The surface this nanobody covers, on a DUF600 domain-containing protein from Gammaproteobacteria, has two parts: a helix bearing positively charged side chains, and a neighboring stretch of strands and loop bearing negatively charged ones. Each part also offers a tyrosine.

Target: MVTKDLEIVKEIFSLIESGIVFGYDYFCYEVEVGEGYMESVLTVEKDGVEVTDADTDFNSAKLYRLIKELRAEGKARGEEWLSFAISYRREGEVKTKFNY

Starting nanobody: EVQLLESGGGEVQPGGSLRLSCAASGFTISNRFMSWYRQAPGKQREWVSVIASDGDSDYAESVKGRFTISRDNAKNTLYLQMSSLRAEDTAVYYCTSIPESSSGRSRSDEYWGQGTLVTVKP

Computed backbone of the complex, before any changes:
Amino acid sequence: MVTKDLEIVKEIFSLIESGIVFGYDYFCYEVEVGEGYMESVLTVEKDGVEVTDADTDFNSAKLYRLIKELRAEGKARGEEWLSFAISYRREGEVKTKFNY
Amino acid sequence: EVQLLESGGGEVQPGGSLRLSCAASGFTISNRFMSWYRQAPGKQREWVSVIASDGDSDYAESVKGRFTISRDNAKNTLYLQMSSLRAEDTAVYYCTSIPESSSGRSRSDEYWGQGTLVTVKP
Repeated sequence: MVTKDLEIVKEIFSLIESGIVFGYDYFCYEVEVGEGYMESVLTVEKDGVEVTDADTDFNSAKLYRLIKELRAEGKARGEEWLSFAISYRREGEVKTKFNY
Repeated sequence: EVQLLESGGGEVQPGGSLRLSCAASGFTISNRFMSWYRQAPGKQREWVSVIASDGDSDYAESVKGRFTISRDNAKNTLYLQMSSLRAEDTAVYYCTSIPESSSGRSRSDEYWGQGTLVTVKP
């Protein structure tokens, strides 16, 4: 993963993390991008309860653009991923995963 | 029949303004991301702007502060207000639409218009 990807991933993290309205103990954002579609799910765990419909106030158009930009950077170096996940447990480390 | 139909392109002097429209038919733009892309002759198509169903939007750095995307769900129409136009904005502008929801993963639901030409005279 190159410096540009890290910058984009940090922006994605910040956008999601600050936009989970009622807080979290853990979250995982997953996105799949293919021909003619993008599909995503945000899973939030709070006080032992896991949901996929948590209230959010982040700019979804900006998130969409950042995902497209991250994929375009991978494509430019021959590493076009099919899915991306970013997860974080509070007071832990941010984890990322790309599937090709 | 699904259609996105762009209009409003034309010739303009540097510093001028144009407003592009994209009328959707055969589907509603509710719950869809609506985007503008552009392609100059001999260049790759590039993203210009996107607007979500709730009005949240984003822009390519090259057009921030000069272009404004908007949507009118009641008229099923997307707009791009372009101002302070430059020679490098010359391109065919395309309207696109993709669902916001995740339920259509296996379907190809991305729609594209035929484009409208914007020429900014040198």

Numbering runs sequentially along each chain, not by an antibody scheme. At the start, the binder's CDR1, CDR2 and framework residue W47 meet the helical part, from target N59 to R65, while CDR3 reaches across to target E32, G36, Y37 and E39. All structures and binding changes here are computational predictions, not observations. Each mutant is compared with the parent, the best design so far.

## Mutant 1: positions 58 and 98

The binder takes two swaps, D to M at position 58 in CDR2 and I to R at position 98 in CDR3. D58 lies against target K62 and forms a salt bridge with R65, while I98 rests on target Y37 and Y64.

What the pair produces is much weaker predicted binding. The mutant cannot be placed reliably on the target. Losing a salt bridge and pushing a charge between aromatic rings could both be costly, but their effects are not separated here.

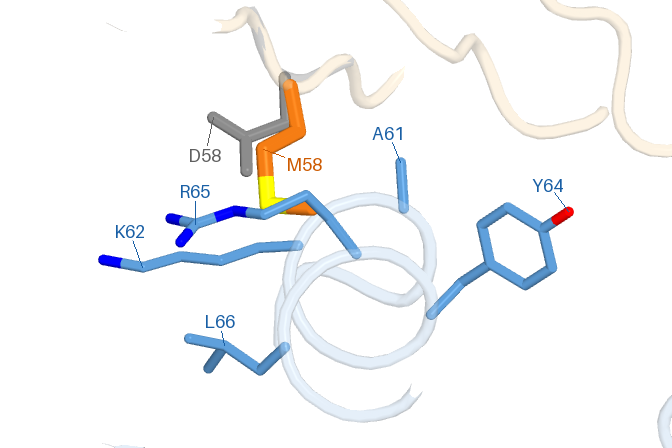
D to M at position 58, overlaid on the parent's pose near target K62 and R65, with the old side chain gray, the new one orange and target residues blue. Throughout, dashed lines are the polar contacts of just the one model drawn; the text counts only contacts that most of the models share.

## Mutant 2: position 52

Binder A52, in CDR2, only grazes target S60 and A61. What is modeled is A to V at position 52, and it appears to impair binding. No trustworthy pose emerges, but the branched valine may need more room than the start of the helix allows.

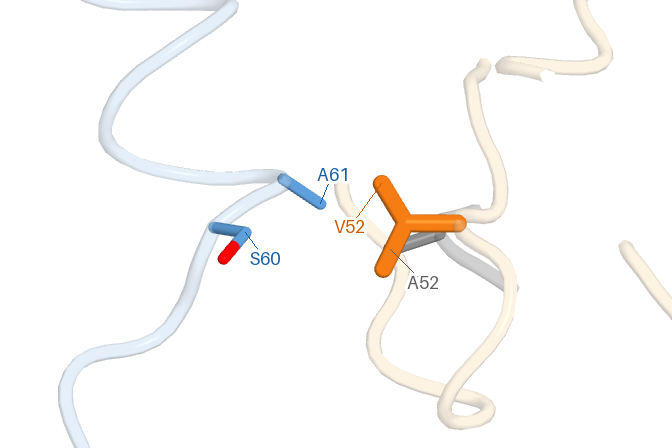
A to V at position 52, with target S60 and A61.

## Mutant 3: position 98

The swap I to N at position 98 puts a polar amide in place of the hydrocarbon resting on target Y37 and Y64. Judged against the parent, the predicted hold is neither clearly firmer nor looser, and the parent stays.

N98 gives up Y37 but still lies against Y64 and hydrogen-bonds to it, while binder A52 settles onto target A61. These gains plausibly offset the loss.

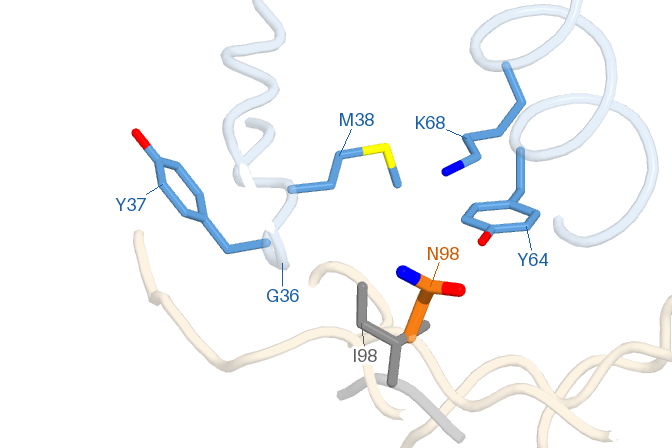
I to N at position 98, with target Y37, M38 and Y64.

## Mutant 4: positions 35 and 110

This mutant combines S to F at position 35 in CDR1 with E to Q at position 110 in CDR3. Binder S35 just brushes target Y64, and E110 sits against target G36, sharing a backbone hydrogen bond.

With both installed, the nanobody is expected to be an inferior binder. Its pose is uncertain. Glutamine can make the same backbone bond, so crowding by the new ring or loss of the negative charge seems a likelier cause.

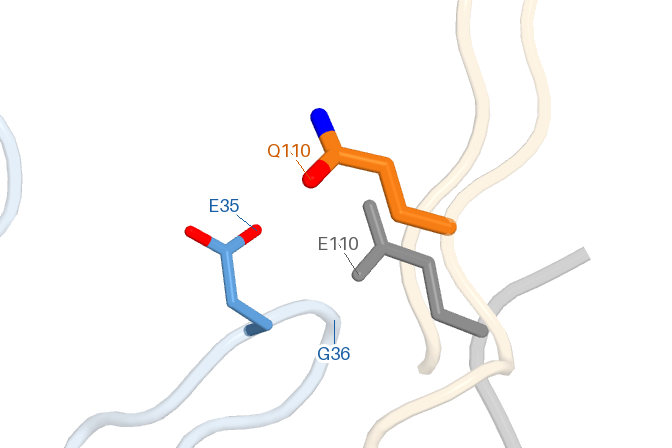
E to Q at position 110, with target E35 and G36.

## Mutant 5: positions 52 and 58

Here A to V at position 52 joins D to Q at position 58. The alanine lightly touches target S60 and A61, and the aspartate meets target K62 and R65.

With these swaps applied, predicted binding is reduced, and no dependable contacts can be read. Neutral glutamine cannot form the salt bridge, but valine alone is already unfavorable, so the glutamine's share is unknown.

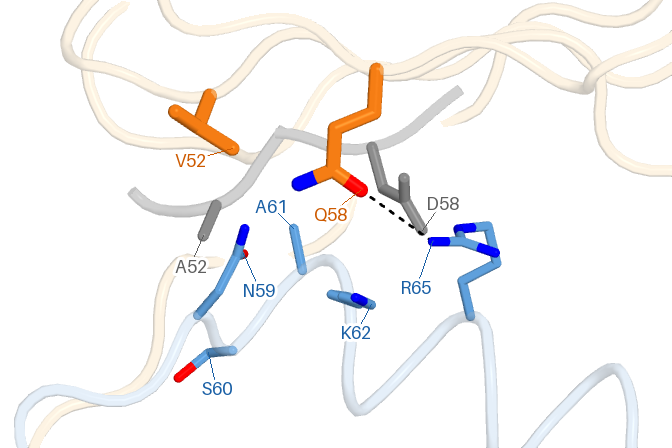
D to Q at position 58 and A to V at position 52, with target S60, A61, K62 and R65.

## Mutant 6: position 98

The swap I to A at position 98 trims the side chain touching target Y37 and Y64 to a methyl group. In this mutant, modeled recognition of the target is poorer than in the parent.

The pose is unresolved. Isoleucine and asparagine both reach Y64, and alanine is probably too short to do so.

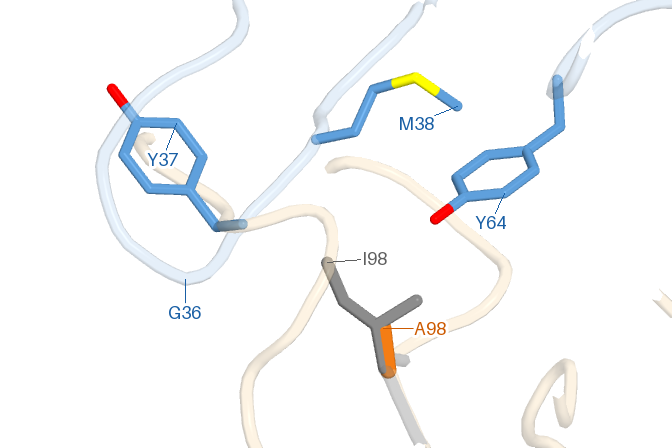
I to A at position 98, overlaid on the parent's pose near target Y37 and Y64.

## Mutant 7: position 54

The swap D to N at position 54 neutralizes a CDR2 residue that has no lasting contact with the target. What it produces is tighter predicted binding, and this mutant becomes the parent.

N54 makes no lasting contact either, so the contacts do not explain the gain.

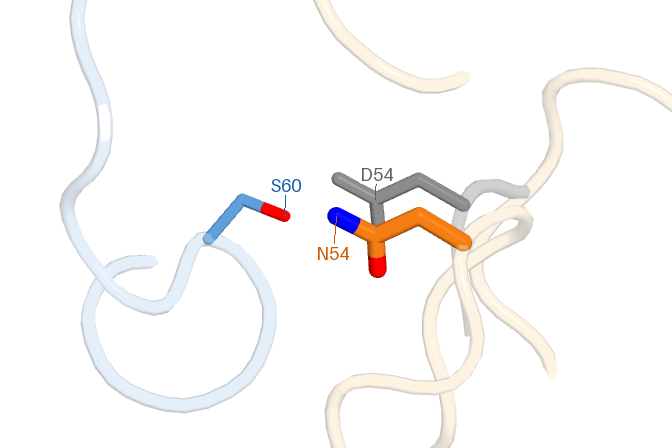
D to N at position 54, with target S60.

## Mutant 8: positions 57 and 107

The swaps are S to H at position 57 in CDR2 and R to E at position 107 in CDR3. In the current parent, S57 skims target N59 and A61, while R107 lies on target Y37 and E39 and forms a salt bridge with the latter. Modeled together, the swaps appear to enhance binding, and both are carried forward.

H57 makes a backbone hydrogen bond to target N59, and binder S102 comes to rest on target E39. E107 has no steady partner, and binder E110 loses a salt bridge with target K68. Neither swap can be credited from this comparison alone.

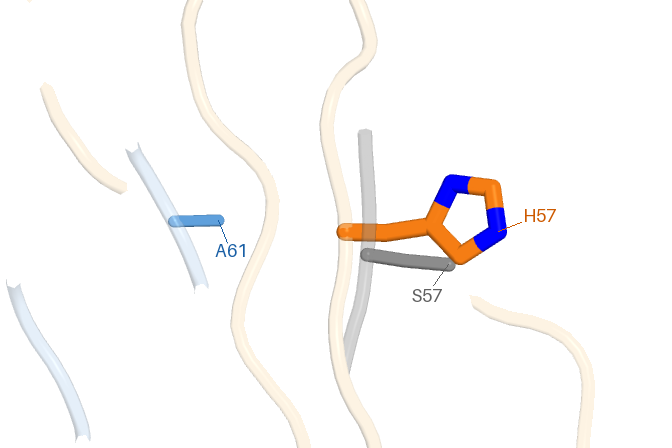
S to H at position 57, with target A61.

## Mutant 9: position 98

Next is I to F at position 98, where isoleucine now touches target G36, Y37 and Y64. Judged against the parent, the computed hold is firmer, and the swap is kept.

F98 retains those partners and adds target M38. Binder F33 also gains target A61, and the salt bridge from binder E110 to target K68 returns. The larger ring probably fills the space between strand and helix more completely. This fits the idea that reach matters here, with alanine falling short and the mid-sized asparagine matching isoleucine.

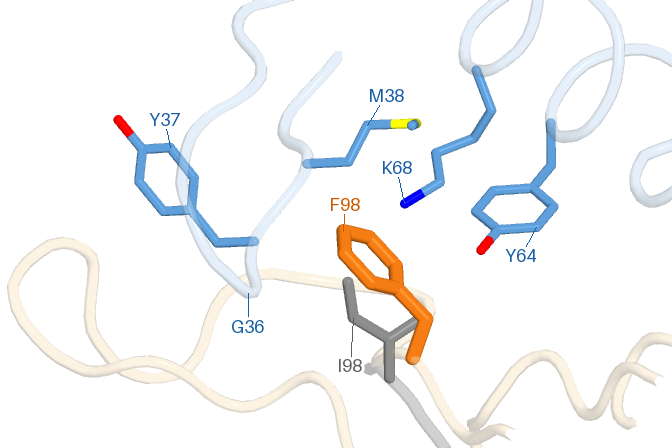
I to F at position 98, with target G36, Y37, M38 and Y64.

## Mutant 10: position 57

The swap H to S at position 57 restores the original residue where histidine makes a backbone hydrogen bond to target N59. With serine installed, the nanobody is predicted to be an inferior binder.

Serine makes the same bond. Histidine therefore seems to contribute in its own right, although the contacts do not show how.

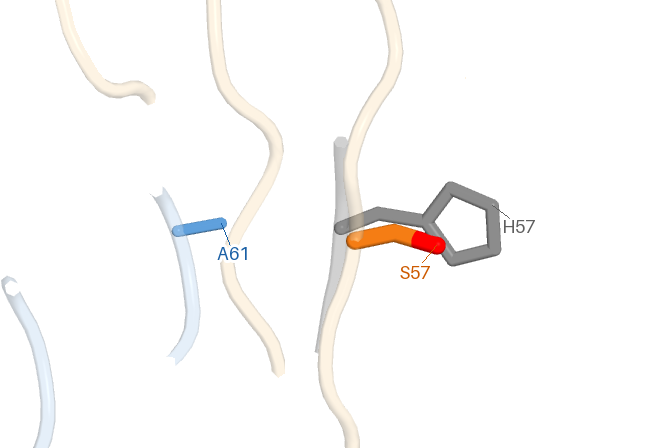
H to S at position 57, with target A61.

## Mutant 11: position 52

The swap A to Y at position 52 sets a large ring where alanine scarcely meets target S60 and A61. With it applied, computed binding is greatly reduced.

No reliable pose is found. Valine hurts and tyrosine hurts more, each against its own parent, which suggests a tight space. A light contact need not mean there is room to grow.

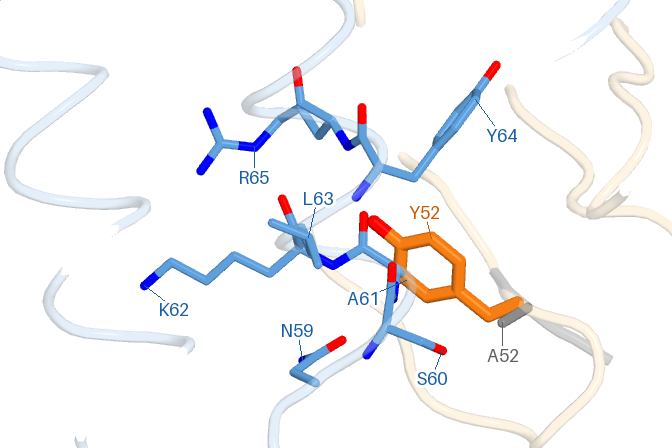
A to Y at position 52, overlaid on the parent's pose along target N59 to R65.

## Mutant 12: positions 33 and 105

This mutant pairs F to W at position 33 in CDR1 with R to N at position 105 in CDR3. F33 covers target S60, A61 and Y64, while R105 forms a salt bridge with target E32 and leans on Y37. Predicted recognition is poorer than in the parent.

W33 keeps Y64 but trades S60 and A61 for target M38, and N105 has no stable contact. Either the shifted ring or the missing charge pair could be responsible.

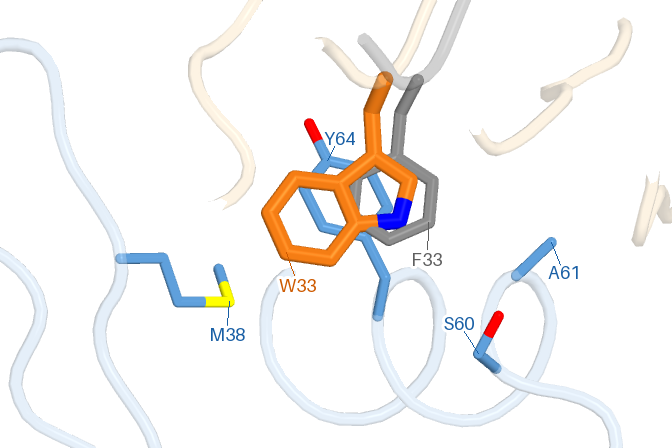
F to W at position 33, with target M38, S60, A61 and Y64.

## Mutant 13: positions 100 and 105

Two CDR3 charges are reversed, E to R at position 100 and R to E at position 105. E100 has no regular partner, whereas R105 engages target E32 and Y37. What the exchange produces is far weaker predicted binding.

R100 only grazes target M38 and E39, and E105 disengages. Binder A52 replaces F33 against target A61, and binder S102 loses its packing on target E39. Net charge is unchanged, so placement probably matters: E105 may be repelled by target E32, though neither swap is tested alone.

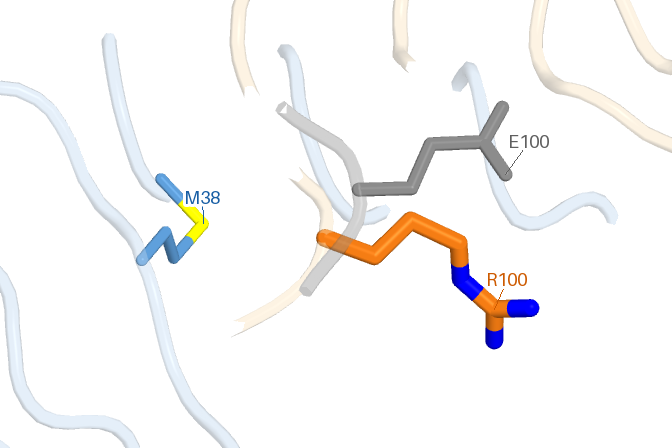
E to R at position 100, with target M38.

## Mutant 14: position 58

Binder D58 lies against target K62 and pairs with R65. What is modeled is D to K at position 58, and it appears to impair binding severely.

The mutant has no dependable pose. Lysine likely replaces attraction with repulsion from both basic residues, consistent with the setbacks in the double mutants that neutralize this position.

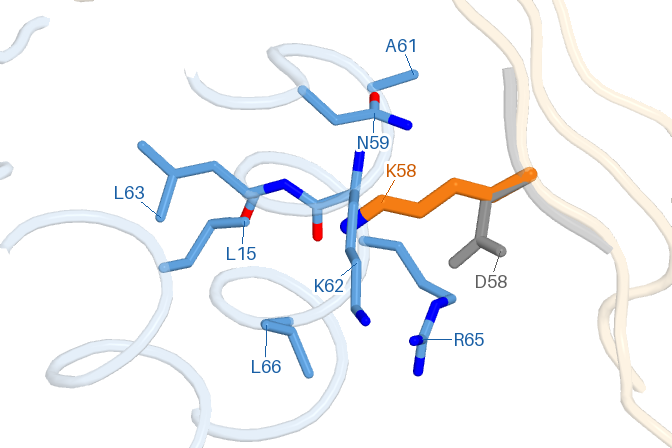
D to K at position 58, overlaid on the parent's pose near target K62 and R65.

## Mutant 15: positions 56 and 104

The swaps are D to T at position 56 in CDR2 and G to L at position 104 in CDR3. D56 touches target N59 and hydrogen-bonds to both the side chain and backbone of S60, while G104 has no persistent contact. Against the parent, the predicted hold is looser.

T56 hydrogen-bonds to target N59, S60 and the backbone of A61, binder A52 gains target A61, and L104 finds no partner. These contacts do not explain the decline. The lost charge or the lost flexibility of glycine might.

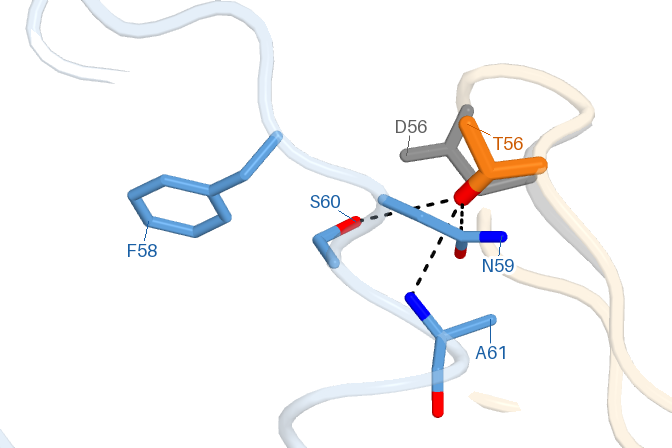
D to T at position 56, with target N59, S60 and A61.

## Mutant 16: position 99

The swap P to Q at position 99 replaces a CDR3 proline that just brushes target G36. With glutamine installed, the nanobody is expected to be an inferior binder.

Q99 forms backbone hydrogen bonds with target G36 and M38 and rests on Y37, while binder F33 loses target A61. Proline's rigidity may shape the loop in a way that outweighs the added bonds.

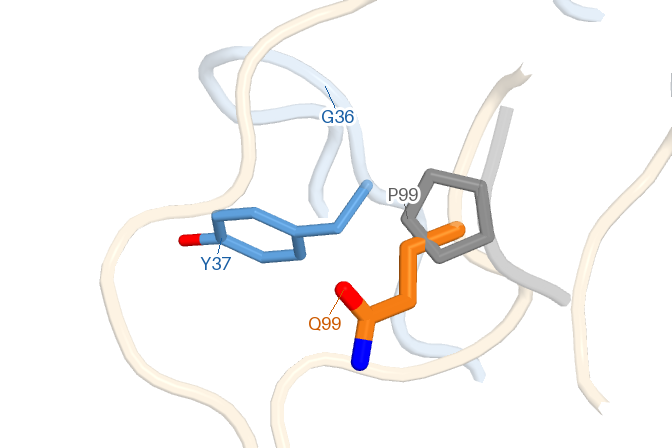
P to Q at position 99, with target G36 and Y37.

## The design and its target

The best design is mutant 9: EVQLLESGGGEVQPGGSLRLSCAASGFTISNRFMSWYRQAPGKQREWVSVIASNGDHDYAESVKGRFTISRDNAKNTLYLQMSSLRAEDTAVYYCTSFPESSSGRSESDEYWGQGTLVTVKP

It carries D to N at position 54, S to H at position 57, I to F at position 98 and R to E at position 107. Its predicted binding is far better than that of the start, with moderate confidence in the modeled interface.

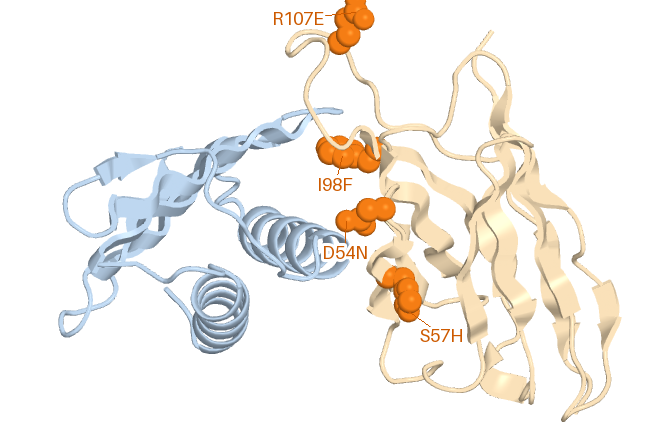
The final complex, with the target pale blue, the binder pale orange and side chains that differ from the start as orange spheres.

Along the target helix, the predictions favor an acidic residue at binder position 58, facing target K62 and R65, and a small one at 52. Binder F33, W47 and V50 supply the surrounding packing, and D56 hydrogen-bonds to target S60. Binder N54 and H57 are also preferred, for reasons the contacts leave open.

In CDR3, the predictions favor an aromatic ring at 98 spanning target Y37, M38 and Y64, with proline at 99. Binder R105 and E110 complement target E32 and K68, although both are varied only in double mutants, and binder S102 hydrogen-bonds to target E39. The clearest things to avoid are a positive charge at 58, bulk at 52 and a very short side chain at 98.